Design review of a minibinder against a DUF4358 domain-containing protein

The target was a DUF4358 domain-containing protein from a Clostridiales bacterium.

Target sequence: MAACTQQAEIKPAQAVYDTLLEKLPFEELTLLDTAQTALLLELDEGMLGDTAAGLDASRYTPEAVIVINTKNQADLDAITQALKAYKGRLLEEYRGYRPDEMFKIEDAKVFTKGFQAVFVISKDASLAEQALKDIQK

Starting binder, 70 residues: MTPKQKELLRGFIIMSNTFLRKIQKHADKLENEGDKMSDKEIKLNMKLVIFYIEQHATFPEHQTKKFFNQ

Predicted complex (target, then binder):
Amino acid sequence: MAACTQQAEIKPAQAVYDTLLEKLPFEELTLLDTAQTALLLELDEGMLGDTAAGLDASRYTPEAVIVINTKNQADLDAITQALKAYKGRLLEEYRGYRPDEMFKIEDAKVFTKGFQAVFVISKDASLAEQALKDIQK
Amino acid sequence: MTPKQKELLRGFIIMSNTFLRKIQKHADKLENEGDKMSDKEIKLNMKLVIFYIEQHATFPEHQTKKFFNQ
């Protein structure tokens, strides 16, 4: 273990994504590449670094896992705001469509550590938060 | 139709109309505000129109599978 490594290492987005899918019950997610993830969030693609994202394939649930690495705090702040805006759009969309799924969106939070943002919409937000904390140890 | 099929059809219609509204929103923004937009903003909104068309084309395949597997 290097004595000068006081800096936090950001885990690869795909590794975080894969572990979340191992720990949480999702059915089928459609993967998005970085360009598609940026469009989903209505952001410039250059703001996103290493990215791993999936949305429920049928859209019967709003379930999703989005992990975005970025290069600086300003981009992280913009990505966080975009994820919150996306959450807001889902709340508007699912209220009339699947009211019994709304709690999943309402309970979801944007988590950040270092220059990584994670947004998980799942059946159990407490389990998702704990899973993410375990990954980030 | 069975009650499950009726619910799936209702969901399909609502979600299809949601994507159509997203497509229309960005097309309208280009039409109504395009003269005031930067080239970057125009490109983003054109890409969003295309993106939502693609999403609209993709989700029905998955939902149709659910409908006919009832």

All structures here were predicted, and all changes in binding were computed from them rather than measured.

Round 1 tried H26F in the binder's first helix, and predicted binding was much weaker than for the starting design, which served as the parent. His26 had only grazed the target's Glu42, yet with phenylalanine there the binder could not be placed reliably. A large nonpolar ring may be a poor neighbour for that acidic loop residue, but so slight a contact does not explain so large a loss.

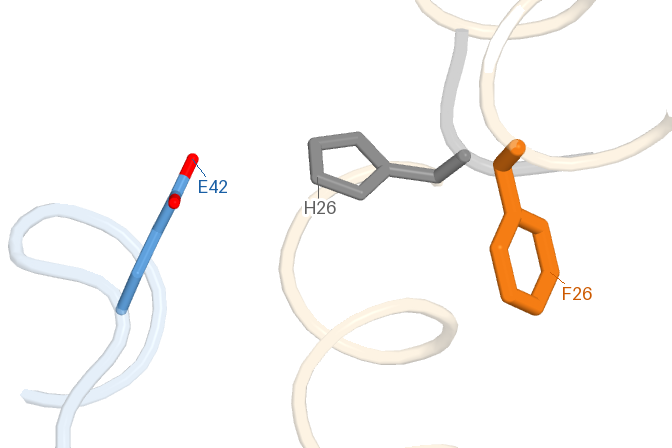
H26F overlaid on the parent's pose near the target's Glu42, with the old side chain in gray, the new one in orange and the target residue in blue. Each close-up shows one of several predicted models, with close polar atoms joined by dashes; the text follows the consensus of the predictions, so the two can differ.

In round 2, T58S in the second helix left predicted binding essentially unchanged. Neither threonine nor serine made a consistent contact with the target. The binder's Lys66 lost its contact with the target's Tyr60 at no evident cost, and the edit was not kept.

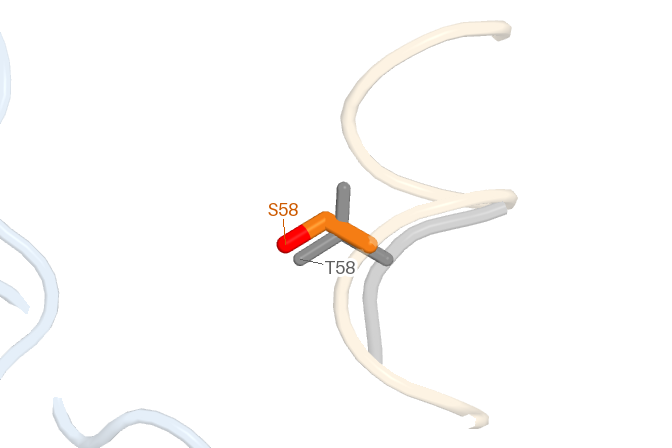
T58S, with no target residue near enough to draw.

Round 3 made the second-helix edit F51K, which underperformed the parent in silico by a wide margin. Phe51 had rested against Gln36, Leu39 and Leu40 on a target helix, and the lysine variant had no dependable binding mode. A charged amine probably suits this largely hydrophobic patch much less than an aromatic ring does.

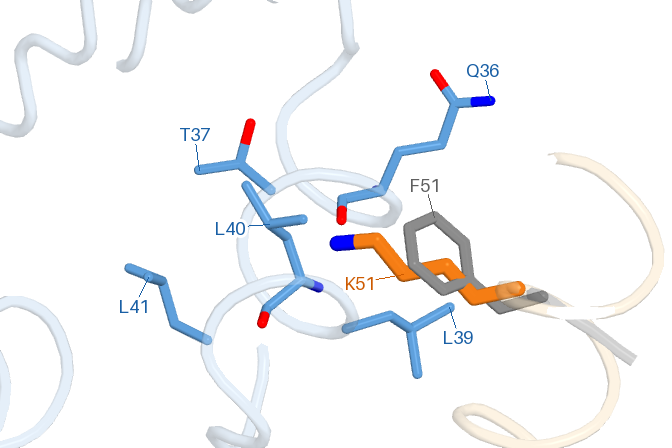
F51K overlaid on the parent's pose, with the target's Gln36, Thr37, Leu39, Leu40 and Leu41.

K47M, one helical turn away, performed on a par with the parent in silico in round 4. Lys47 had only brushed the target's Leu39, whereas methionine settled against it. The binder's Phe59 also gained contact with the target's Arg59, and its Lys22 no longer sat close to the like-charged Arg89 of the target. These changes looked favorable but brought no predicted benefit, so the parent stayed.

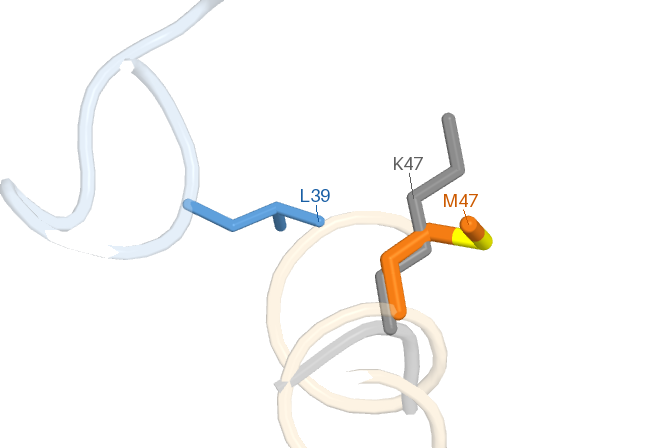
K47M beside the target's Leu39.

Round 5 tested F51Q, and predicted binding became far weaker. Without the ring against the target's Gln36, Leu39 and Leu40, no trustworthy complex emerged. Glutamine is polar but neutral, so the earlier loss with lysine was probably more than a matter of charge: both edits removed a broad nonpolar surface.

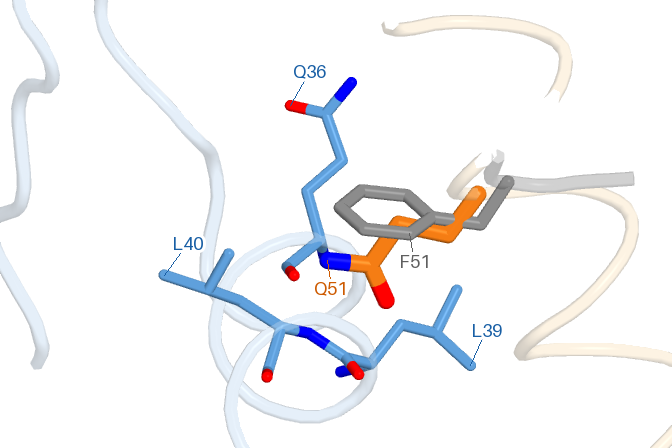
F51Q overlaid on the parent's pose, with the target's Gln36, Leu39 and Leu40.

The edit in round 6, K40E near the start of the second helix, made no appreciable difference to predicted binding and was not adopted. The binder's Lys40 had lain against Asp44 in a target loop, while glutamate found no lasting partner. Although lysine and aspartate look like a useful pair, the tolerance of a charge reversal suggested that they contributed little here.

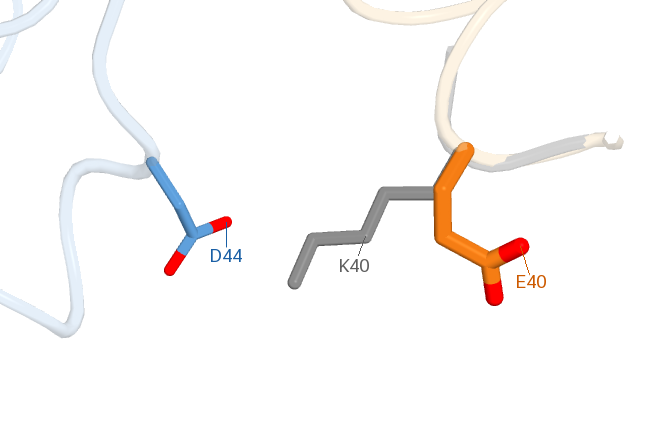
K40E and the target's Asp44.

With K22P in round 7, predicted binding was weaker. Lys22, in the binder's first helix, had formed a salt bridge with Glu93 on a target helix, despite lying near the target's positive Arg89. The proline variant's position on the target was uncertain. Proline cannot form that bridge and also tends to disrupt helices, and either effect could have contributed.

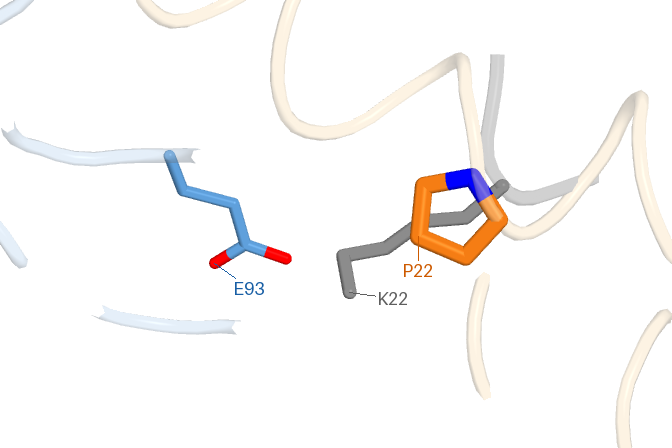
K22P and the target's Glu93.

Round 8 brought F51L, and the variant heavily underperformed the parent in silico. Leucine kept the position hydrophobic, but the binder again lacked a reliable placement. Taken with the lysine and glutamine results, this suggested that the target's Gln36, Leu39 and Leu40 call for the size or flat shape of phenylalanine as well as its nonpolar character.

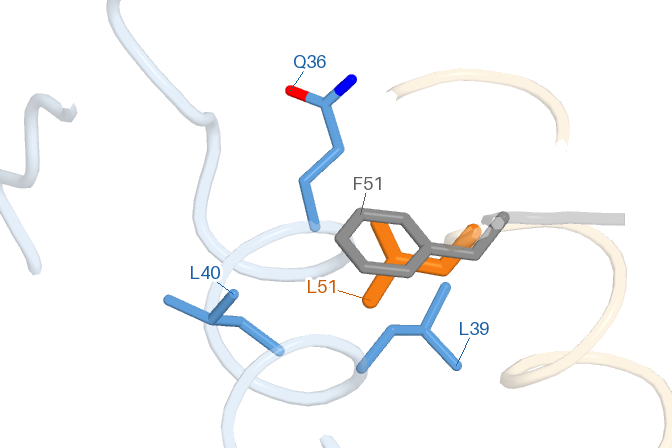
F51L overlaid on the parent's pose, with the target's Gln36, Leu39 and Leu40.

In round 9, K22F gave much weaker predicted binding. The salt bridge to the target's Glu93 was no longer possible, and no convincing bound arrangement appeared. Phenylalanine fits a helix far better than proline does, so backbone disruption alone was unlikely to account for both results at this position. The shared loss of a positive charge facing Glu93 was the simpler inference.

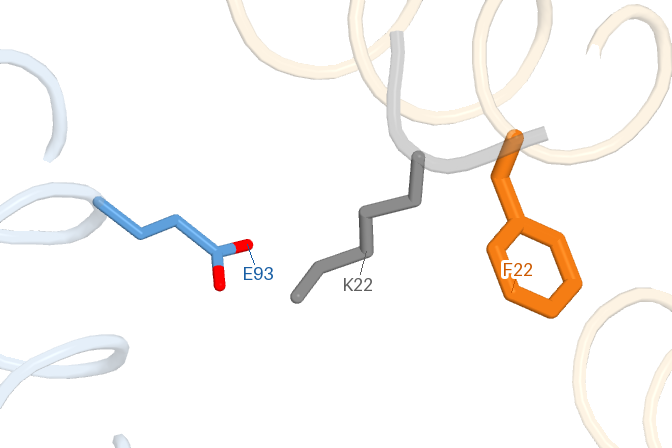
K22F and the target's Glu93.

Round 10 introduced N45T in the second helix, and predicted binding was much stronger. Neither asparagine nor threonine touched the target consistently, although the neighbouring binder residue Leu44 gained contact with the target's Leu43. The edit may have adjusted how the helix sat, but the contacts do not account for the size of the gain. This variant became the parent.

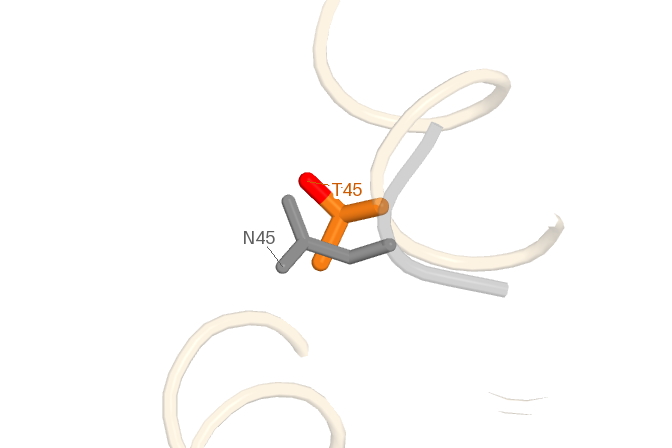
N45T, with no target residue close enough to be shown.

M15Q, in the first helix, greatly underperformed the new parent in silico in round 11. Met15 had nestled against the target's Arg59, Tyr94 and Tyr97, and of these glutamine retained only Tyr97. Elsewhere, the binder's Gln63 stopped packing against the target's Ser58 and its Lys66 left the target's Tyr60, while its Phe59 picked up Arg59. Methionine's flexible, nonpolar chain likely fits among the tyrosine rings and the arginine's hydrocarbon stem better than an amide does.

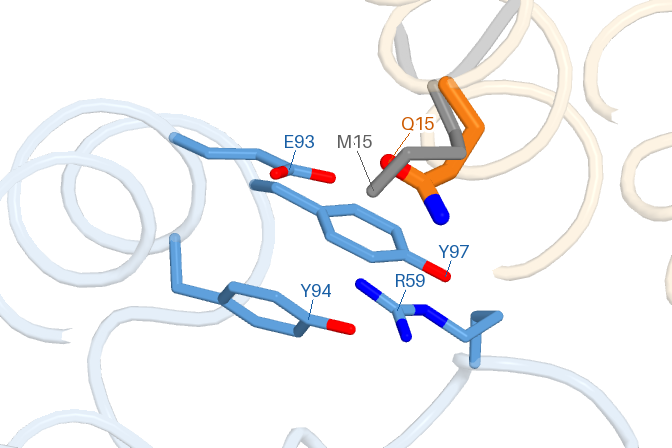
M15Q among the target's Arg59, Glu93, Tyr94 and Tyr97.

Round 12 tried K40S, with predicted binding staying about level. Like glutamate before it, serine gave up the lysine's contact with the target's Asp44 and made no stable replacement. That strengthened the inference that the contact was dispensable, and the parent was retained.

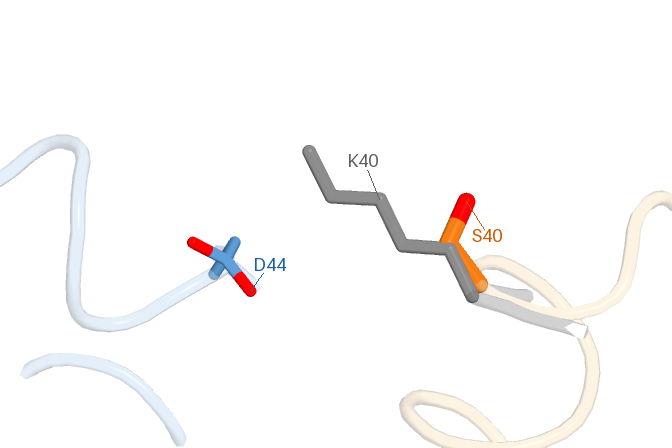
K40S and the target's Asp44.

In round 13, the first-helix edit G11L outperformed the parent in silico. Glycine, having no side chain, had scarcely reached the target's Tyr97, whereas leucine lay against the target's Tyr60, Tyr97 and Arg98. The binder gave up a hydrogen bond from its Lys4 to Tyr60 and a salt bridge from its Glu7 to Arg98. Filling the space beside the aromatic rings apparently outweighed those losses, and replacing glycine may also have steadied the helix. G11L was carried forward with N45T.

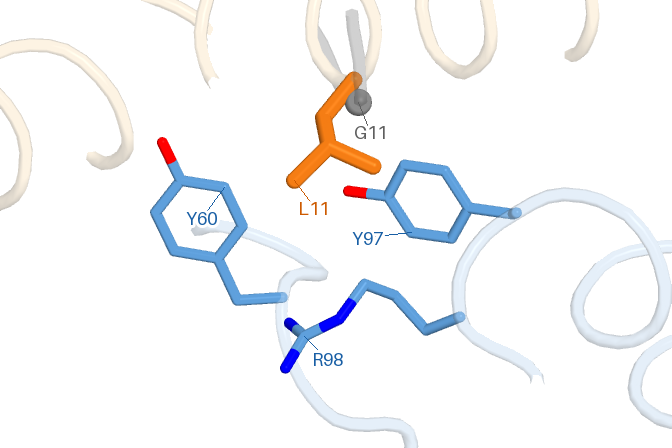
G11L with the target's Tyr60, Tyr97 and Arg98.

Round 14 made the edit Q63F near the end of the second helix, and predicted binding was stronger. Gln63 had sat against the target's Ser58 and Tyr60, with hydrogen bonds to the Ser58 backbone and to the target's Tyr97. Phenylalanine gave up the hydrogen bonds but kept the packing, and the bond from the binder's Lys4 to Tyr60 returned. An aromatic ring plausibly complements this tyrosine-bearing loop and costs less to take out of water than an amide. The edit joined the parent.

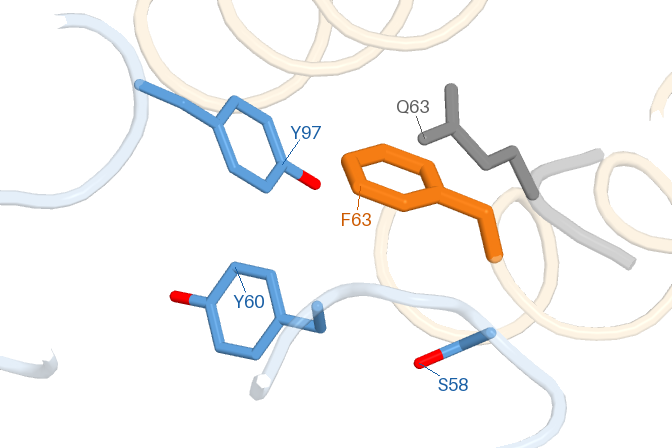
Q63F with the target's Ser58, Tyr60 and Tyr97.

L44I, in the second helix, roughly matched the parent in silico in round 15. Leucine and isoleucine alike made only glancing contact with the target's Leu39, so the change in branching seemed to matter little at this edge of the interface. The parent kept Leu44.

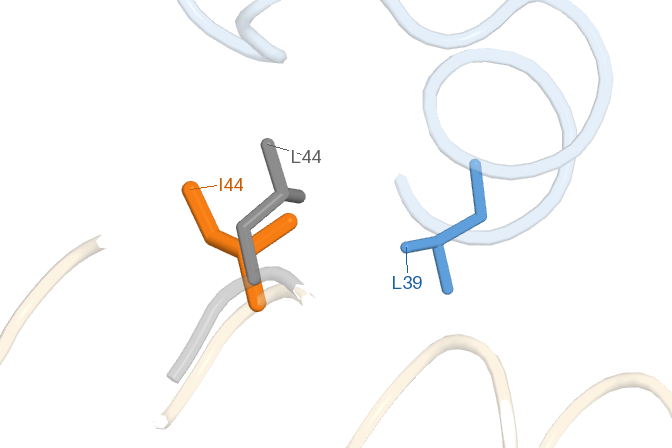
L44I near the target's Leu39.

Round 16 tested Q55F in the middle of the second helix, and predicted binding was far weaker. The binder's Gln55 had hydrogen-bonded to the target's Arg59. Phenylalanine instead pressed against Arg59 and the target's Leu55, while the binder's Met15 and Phe19 lost contact with Arg59 and its Lys4 lost the hydrogen bond to the target's Tyr60. The ring probably deprived the arginine of a polar partner and disturbed its fit against the first helix. The edit was dropped.

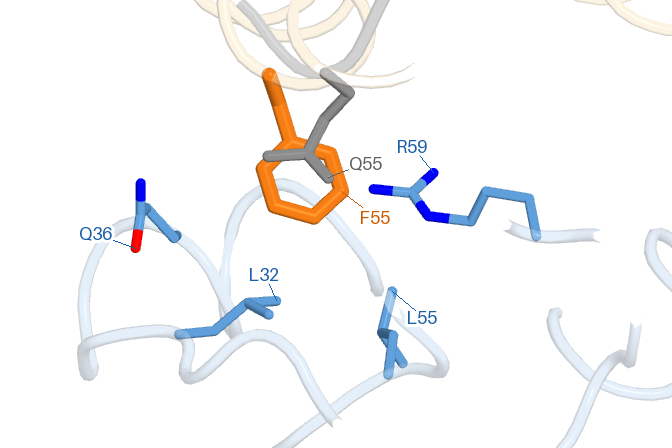
Q55F with the target's Leu32, Gln36, Leu55 and Arg59.

The best design overall was the parent established in round 14. It carried G11L, N45T and Q63F, had a confidently predicted interface, and outperformed the starting design in silico by a large margin.

Final binder: MTPKQKELLRLFIIMSNTFLRKIQKHADKLENEGDKMSDKEIKLTMKLVIFYIEQHATFPEHFTKKFFNQ

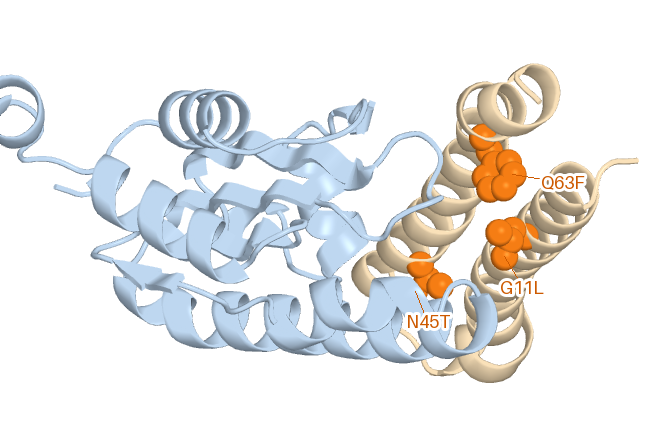
The whole final complex, with the target in pale blue, the binder in pale orange and the side chains that differ from the start as orange spheres.

The predictions favor a binder that covers the target's nonpolar patches with well-fitted side chains. Against the target's Gln36, Leu39 and Leu40, they favor phenylalanine at binder position 51, where even leucine was a poor substitute. Around the target's Tyr60 and Tyr97, they favor leucine at binder position 11, methionine at 15 and phenylalanine at 63. They also favor polar partners for the charged residues nearby, with the binder's Lys22 facing the target's Glu93 and the binder's Gln55 bonding to the target's Arg59. Thr45 and His26 in the binder are worth keeping on the computed evidence, though their direct contacts do not explain why.

The edits to avoid, by the same predictions, are polar or smaller side chains at binder position 51, glutamine at 15, proline or phenylalanine at 22, and phenylalanine at 26 or 55. The substitutions tried at binder positions 40, 44, 47 and 58 changed little. Added hydrophobic bulk depended on its setting: the same glutamine-to-phenylalanine edit strengthened predicted binding beside the target's Tyr60 and sharply weakened it beside the target's Arg59.